Antibody variants against the Toprim domain of RecR

The target was the Toprim domain of the recombination protein RecR from Anoxybacillus flavithermus. The site was a mostly helical surface, bordered by strand and loop residues. All structures and outcomes below were computed predictions, and none was tested experimentally.

Target sequence: SIICVVQDPKDVIAMEKMKEYNGLYHVLHGAISPMEGIGPEDIKIAELLRRLQDETVQEVILATNPNIEGEATAMYISRLLKPTGVKITRIAHGLP

Starting antibody Fv: VH: QVQLVQSGAEVKKPGASVKVSCKGSGYTFKYLFIHWVRQAPGQRLEWIGEIIILYGIIKYNQKFKGRVTLTVDISASTAYMELSSLRSEDTAVYYCARQDFLQIFIPGMIWGQGTLVTVSS VL: DVVMTQSPLSLPVTPGEPASISCRSSQSLVLYMGKNLLNWYLQKPGQSPQLLIYGASNRASGVPDRFSGSGSGTDFTLKISRVEAEDVGVYYCMQNLKLPYTFGQGTKVEIK

Predicted starting complex, target first:
Amino acid sequence: SIICVVQDPKDVIAMEKMKEYNGLYHVLHGAISPMEGIGPEDIKIAELLRRLQDETVQEVILATNPNIEGEATAMYISRLLKPTGVKITRIAHGLP
Amino acid sequence: QVQLVQSGAEVKKPGASVKVSCKGSGYTFKYLFIHWVRQAPGQRLEWIGEIIILYGIIKYNQKFKGRVTLTVDISASTAYMELSSLRSEDTAVYYCARQDFLQIFIPGMIWGQGTLVTVSS
Amino acid sequence: DVVMTQSPLSLPVTPGEPASISCRSSQSLVLYMGKNLLNWYLQKPGQSPQLLIYGASNRASGVPDRFSGSGSGTDFTLKISRVEAEDVGVYYCMQNLKLPYTFGQGTKVEIK
């Protein structure tokens, strides 16, 4: 399967409106933000890791926002996942 | 700037075990990824494994077939590598190296000073 | 394992001259969107390795701009525009895309 990782529930709606993706979603409920004191443990990254252990996942699409926090979050998740052999794709959600 | 300070040189006999420590500092220790790498005399660097401290995720180079154990004591800001069933081929300098979570693709920016482990009869 | 092959293995240089080191991987090192997980380290005599270049082309903090990295996929190059005496040592490329992470054989740069 394919899992699309987004920052919040409204991002799922945005992705669904584009009608270009028919896979599963994982909602982090935030993004890593050192300025705001939000670290990796403050968002649903651990839950993503557990989900990937329990499911057969071929690709993870990192669709966090195209800003400093979203890129930091995508990079952090990429680091955790890259040795597992899963395909990693980065997109900014809302792109054409 | 946080330095990594490793334990001192060790001399061991074949079949013994060695445990090398790697002490860091700072409030961000739990967010670090700690790598272990060795270098036998005249040979290339060889990656042993890593620990992703926040999640307790440990990855090993399969070459070591369960002879290596990576652990961490977060309260002491110290990572450990234990290598068992030592052979003469394990004679090498052992390094720890850290990777911060904010610079996640910059591996091994800070390395410890190295720990010489000599395995001889 | 991903095999990393460096060329040359020994590189005697005259100070002030350019130097170039090649690194080839047995598999593509592309993660996504052009990110290549290929790094260069310098190990000076008697010291721990020091990071020079990460992500194929990004200089680490404090690294002089005479060092540059280039390449993509499986073929990578480290260049030193003008070699200085403090640049002697062994240069290693390293991939951190697939486990186990692997290093090249090293290229020994020395003043001739």
């Amino acid at each position: 399967s394919i899992i699309c990782v987004v920052q919040d529930p409204k991002d799922v709606i945005a992705m669904e409106k584009m009608k270009e993706y028919n896979g599963l979603y994982h909602v982090l409920h935030g993004a890593i933000s050192p300025m705001e004191g939000i670290g990796p443990e403050d968002i649903k990254i651990a839950e993503l890791l557990r989900r990937l252990q329990d499911e057969t996942v071929q690709e993870v699409i990192l669709a966090t926002n195209p800003n400093i926090e979203g890129e930091a979050t995508a990079m952090y998740i990429s680091r955790l996942l890259k040795p597992t052999g899963v395909k990693i794709t980065r997109i900014a959600h809302g792109l054409p | 700037q946080v330095q990594l300070v490793q334990s001192g040189a060790e001399v061991k006999k074949p079949g013994a075990s060695v445990k090398v420590s790697c002490k860091g500092s700072g409030y961000t220790f739990k967010y670090l990824f700690i790598h272990w790498v060795r270098q036998a005399p005249g040979q290339r660097l060889e990656w042993i494994g890593e620990i992703i401290i926040l999640y307790g995720i440990i990855k090993y180079n399969q070459k070591f077939k369960g002879r290596v154990t990576l652990t961490v004591d977060i309260s002491a800001s110290t990572a450990y590598m234990e290598l068992s069933s030592l052979r003469s081929e394990d004679t090498a300098v052992y390094y720890c190296a850290r990777q911060d979570f904010l610079q996640i693709f910059i591996p091994g920016m800070i390395w410890g000073q190295g720990t010489l482990v000599t395995v001889s009869s | 394992d991903v095999v990393m092959t460096q060329s040359p293995l020994s590189l005697p240089v005259t100070p002030g001259e350019p130097a170039s080191i090649s690194c080839r991987s047995s598999q593509s090192l592309v993660l996504y969107m052009g990110k290549n997980l290929l790094n260069w380290y310098l190990q000076k005599p008697g010291q721990s390795p020091q990071l020079l270049i990460y992500g194929a082309s990004n200089r680490a903090s404090g690294v002089p701009d005479r060092f540059s990295g280039s390449g993509s996929g499986t073929d990578f190059t480290l260049k030193i525009s003008r070699v200085e005496a403090e640049d002697v040592g062994v240069y290693y490329c390293m991939q951190n895309l697939k486990l186990p992470y692997t290093f090249g054989q090293g290229t020994k740069v020395e003043i001739k």

Residues were numbered sequentially along each chain, not by an antibody scheme. In the starting design, the heavy-chain CDR loops covered target P40, E41, Y76, R79 and L80, while the light-chain loops met target S78, K82, P83, I88 and R90. Each design was made from, and compared with, the best design so far.

Design 1 carried heavy-chain Y55D in CDR-H2, where the tyrosine had rested against target A46, L49, Y76 and L80. The mutation was predicted to be very harmful. No reliable binding pose emerged, probably because a short, charged side chain suited this nonpolar patch poorly.

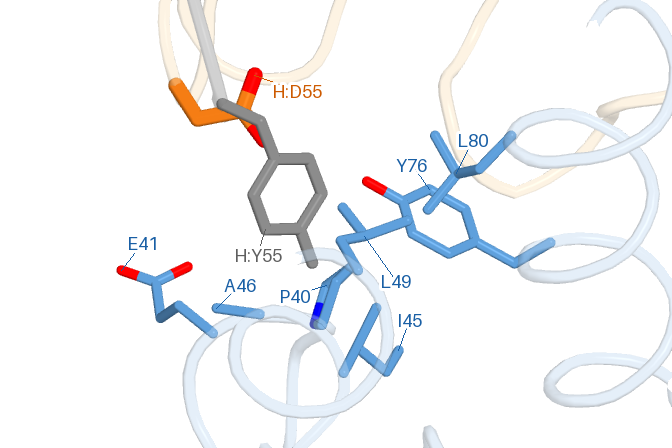
Heavy-chain Y55D laid onto the earlier pose near target A46, L49, Y76 and L80, with the old side chain gray, the new one orange and target residues blue. Throughout, dashed lines are the polar contacts of just the one model drawn; a bond that most other predictions lack is treated as absent in the text.

Design 2 combined heavy-chain F101M + F105Y with light-chain Y101F. In CDR-H3, F101 had contacted target P40 and Y76 and F105 had lacked a steady partner, while the CDR-L3 tyrosine had grazed target R79 and K82. The combination was expected to hurt greatly. The complex could not be modelled with confidence, and no single mutation could be blamed.

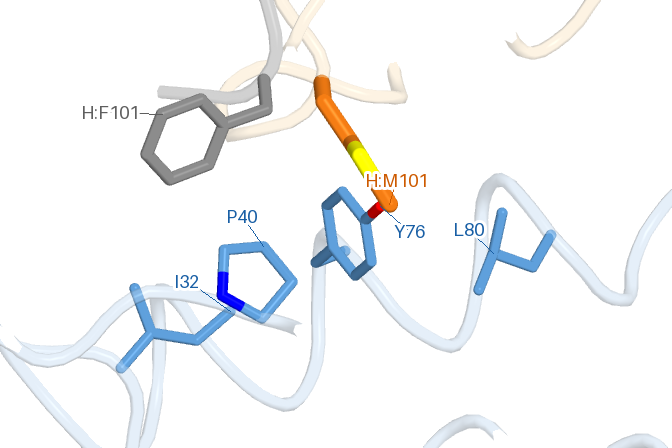
Heavy-chain F101M laid onto the earlier pose near target I32, P40, Y76 and L80.

Design 3 carried heavy-chain F33E + L54F and light-chain Y101R. F33 in CDR-H1 had lain against target Y76, R79 and L80, L54 in CDR-H2 against target P40, and the light-chain tyrosine near target R79 and K82. These changes were predicted to be very harmful and gave no dependable pose. Replacing interface rings with charges may have contributed.

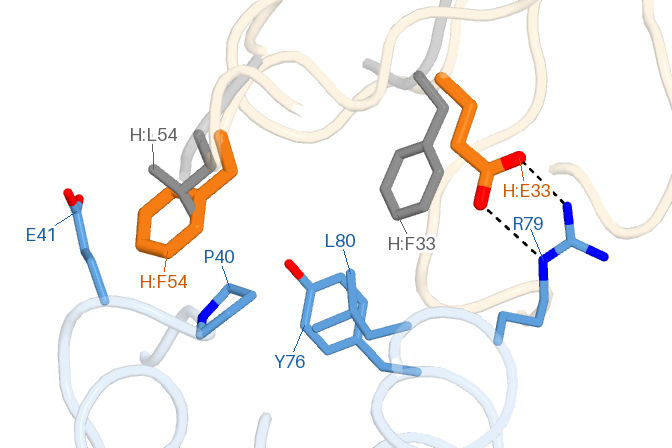
Heavy-chain F33E + L54F with target P40, E41, Y76, R79 and L80.

Design 4 introduced heavy-chain Q99E in CDR-H3, where the glutamine had hydrogen-bonded to target R79. It was expected to help greatly and was carried forward. The glutamate formed a salt bridge with R79, which already paired with heavy-chain E50. Adding a complementary charge with little change in shape likely outweighed the packing lost at heavy-chain F101 and I104.

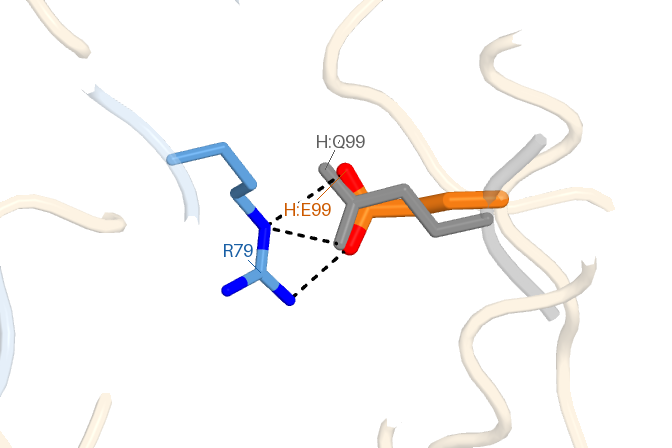
Heavy-chain Q99E with target R79.

Design 5 made light-chain Y32F in CDR-L1, whose tyrosine had touched target I88 and R90. The change was predicted to be harmless but brought no gain and was not kept. The phenylalanine met target M75, S78 and R90, suggesting that the ring could serve without its hydroxyl.

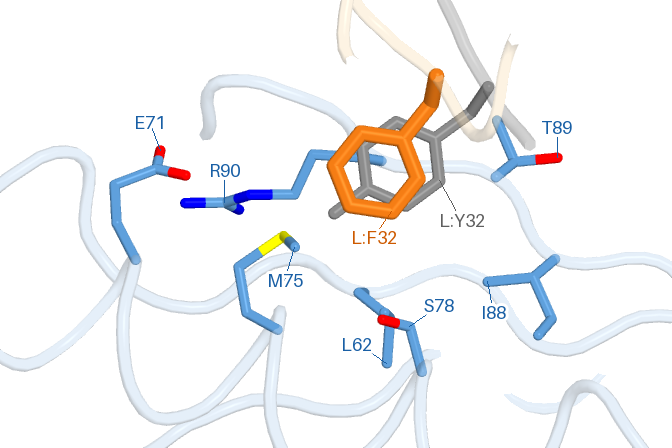
Light-chain Y32F with target M75, S78, I88 and R90.

Design 6 carried heavy-chain H35Y in CDR-H1, where the histidine had hydrogen-bonded to target R79. It was expected neither to help nor to hurt, and was set aside. The tyrosine also hydrogen-bonded to R79, so one polar partner apparently stood in for another.

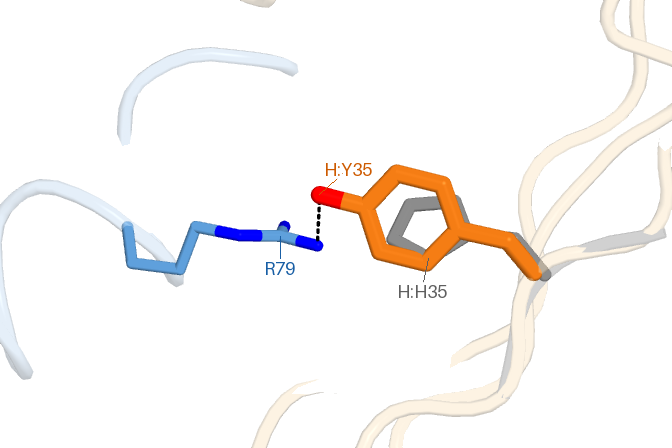
Heavy-chain H35Y with target R79.

Design 7 joined heavy-chain F33M + F101M to light-chain L37Y. Heavy-chain F33 had contacted target Y76, R79 and L80, heavy-chain F101 target M75 and Y76, and the CDR-L1 leucine target K82. The set was predicted to be very harmful. Heavy-chain M33 lost steady contact, heavy-chain M101 moved onto target Y76, R79 and L80, and light-chain Y37 stayed against K82. Flexible methionines may have replaced the flat rings poorly, although neither was examined alone.

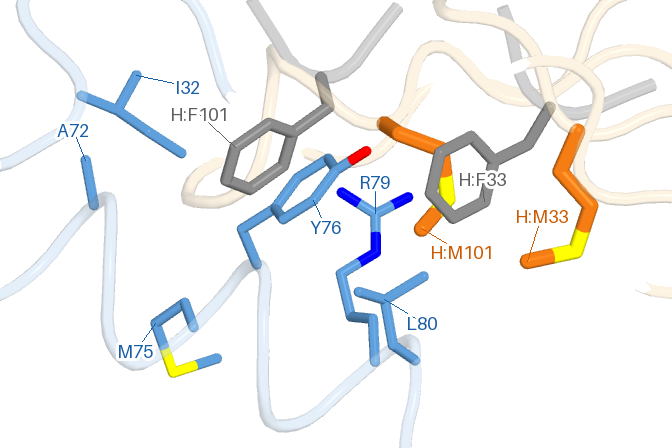
Heavy-chain F33M + F101M with target M75, Y76, R79 and L80.

Design 8 made heavy-chain Y55V, at the tyrosine spanning target A46, L49, Y76 and L80. This was expected to hurt badly. The valine only brushed L49, Y76 and L80, and heavy-chain F33 lost its contact with L80. Valine was nonpolar but probably too short to cover the patch.

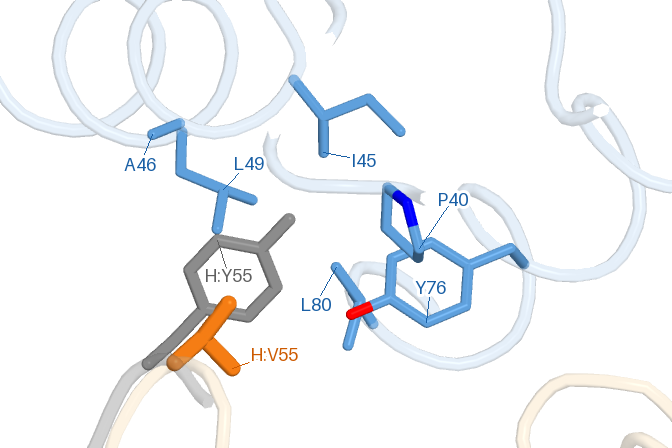
Heavy-chain Y55V with target A46, L49, Y76 and L80.

Design 9 placed heavy-chain Y55I against the same patch. The mutation was predicted to be very harmful. The isoleucine retained only target L80, and new contacts by nearby loop residues did not compensate. Hydrophobicity alone therefore seemed insufficient without the reach and breadth of the ring.

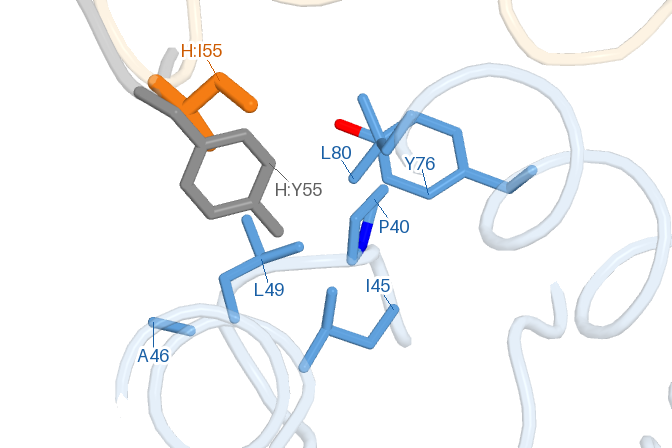
Heavy-chain Y55I with target A46, L49, Y76 and L80.

Design 10 carried light-chain L31Y in CDR-L1, where the leucine had made only marginal contact with target S78, K82 and I88. It was predicted to be helpful and became the best design so far. The tyrosine lay against K82 and hydrogen-bonded to the backbone of S78, while CDR-H3 gained some packing. The larger ring likely filled space that leucine had left open.

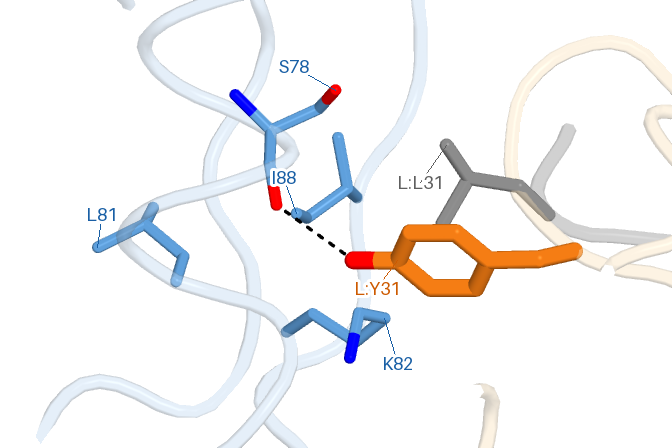
Light-chain L31Y with target S78, L81, K82 and I88.

Design 11 combined heavy-chain F101Y + I104P with light-chain Y32F. In CDR-H3, F101 had touched target I32, P40 and Y76, and I104 target M75, Y76 and R79. The light-chain tyrosine had touched target L62, M75, S78, I88 and R90. The combination was expected to help, and all three mutations were carried forward. Heavy-chain Y101 kept P40 and Y76, heavy-chain P104 kept M75 and R79, and light-chain F32 kept the tyrosine's partners. These contacts did not explain the gain. Proline may have stiffened the loop, but its effect was not isolated.

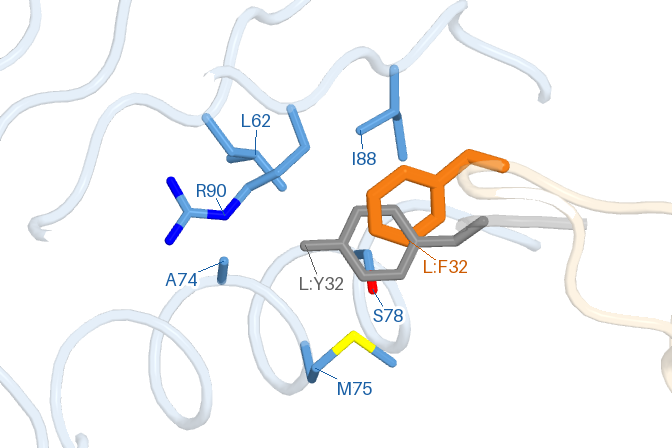
Light-chain Y32F with target L62, M75, S78, I88 and R90.

Design 12 carried heavy-chain Y101L and light-chain Y31N + L97Y. The heavy-chain tyrosine had contacted target P40 and Y76, light-chain Y31 had engaged target S78 and K82, and L97 in CDR-L3 had grazed K82. Together they were expected to hurt greatly. The new leucine retained P40 and Y76 and light-chain Y97 made a backbone hydrogen bond to K82, but light-chain N31 had no stable contact. Losing that light-chain ring was a plausible but unproven cause.

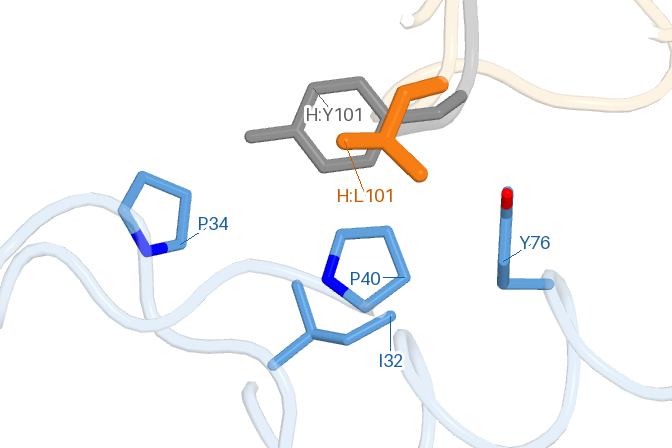
Heavy-chain Y101L with target I32, P34, P40 and Y76.

Design 13 made light-chain L97Y alone, at the leucine bordering target K82. It was predicted to be harmless, with no advantage, and was not retained. The tyrosine gained packing and a backbone hydrogen bond with K82, perhaps offset by contacts lost at light-chain Y31 and F32. This pointed to one or both of the other mutations as the trouble in design 12.

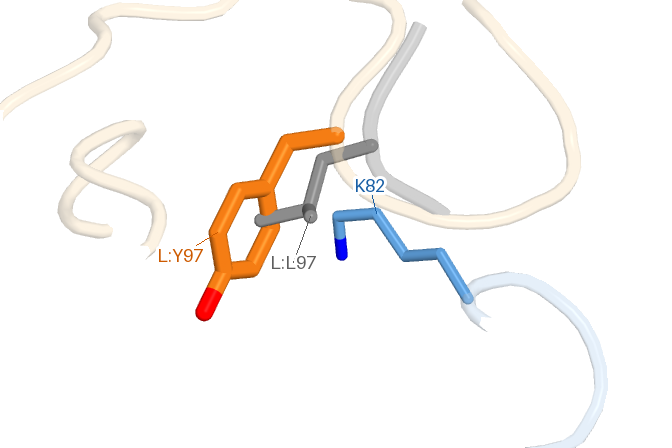
Light-chain L97Y with target K82.

Design 14 combined heavy-chain Y55M + E99W with light-chain K35I. The tyrosine had covered target A46, L49, Y76 and L80, the glutamate had paired with target R79, and the CDR-L1 lysine had touched target M75. The set was predicted to be very harmful. The methionine still reached much of the patch, but the tryptophan scarcely met R79 and the isoleucine had no steady partner. Loss of the salt bridge probably contributed, given design 4, though the effects could not be separated.

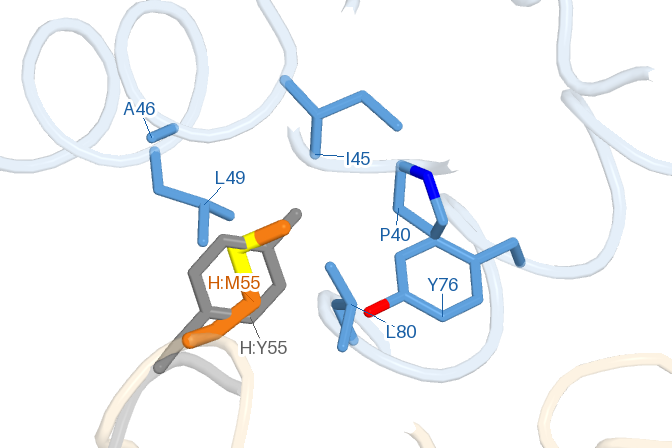
Heavy-chain Y55M with target P40, I45, A46, L49, Y76 and L80.

Design 15 carried light-chain K35L, where the lysine had lain against target M75. It was expected neither to help nor to hurt, and lysine was retained. Leucine also contacted M75, suggesting that this position did not need a positive charge.

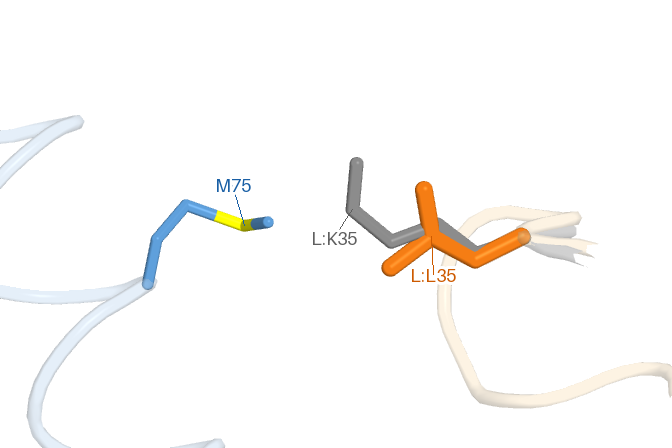
Light-chain K35L with target M75.

Design 16 made light-chain Y31F, at the tyrosine that had touched target K82 and hydrogen-bonded to the target S78 backbone. The mutation was predicted to be harmless but no improvement, and was not kept. Phenylalanine lacked the hydrogen bond yet rested against target K82 and I88. The benefit in design 10 thus probably came more from the ring than from the hydroxyl.

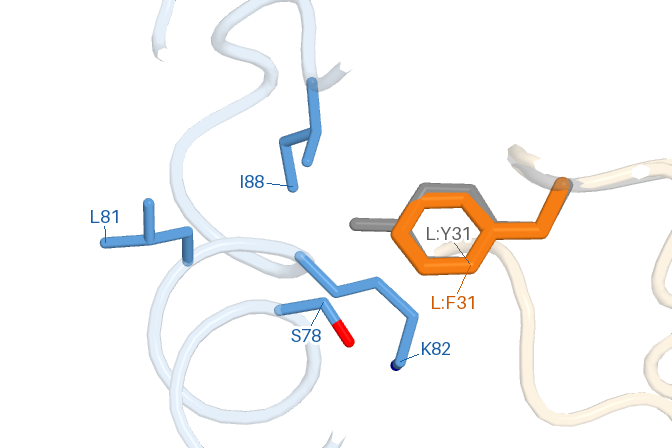
Light-chain Y31F with target S78, L81, K82 and I88.

The best design overall was design 11, which carried heavy-chain Q99E + F101Y + I104P and light-chain L31Y + Y32F. It was predicted to be far better than the start, and its interface was modelled with confidence.

Final sequence: VH: QVQLVQSGAEVKKPGASVKVSCKGSGYTFKYLFIHWVRQAPGQRLEWIGEIIILYGIIKYNQKFKGRVTLTVDISASTAYMELSSLRSEDTAVYYCAREDYLQPFIPGMIWGQGTLVTVSS VL: DVVMTQSPLSLPVTPGEPASISCRSSQSLVYFMGKNLLNWYLQKPGQSPQLLIYGASNRASGVPDRFSGSGSGTDFTLKISRVEAEDVGVYYCMQNLKLPYTFGQGTKVEIK

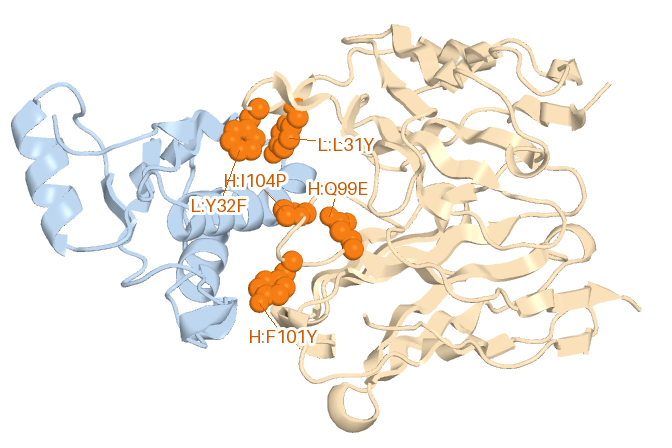
The whole final complex, with the target pale blue, the binder pale orange and side chains that differ from the start as orange spheres.

Overall, the predictions favored acidic partners for target R79 and aromatic rings on the surrounding surface. Glutamate at heavy-chain 99, alongside heavy-chain E50, gave the clearest gain. Heavy-chain 55 was best as tyrosine, spanning target A46, L49, Y76 and L80. Light-chain 31 favored a ring against target K82, and both it and light-chain 32 accepted tyrosine or phenylalanine. Rings at heavy-chain 33 and 101 beside target Y76, and proline at heavy-chain 104, were supported only by combined mutations. Heavy-chain 35 and light-chain 35 and 97 tolerated the single mutations tried without benefit. The predictions argued against short or charged side chains at heavy-chain 55, and against combinations that removed the glutamate at heavy-chain 99 or the rings at heavy-chain 33, heavy-chain 101 or light-chain 31.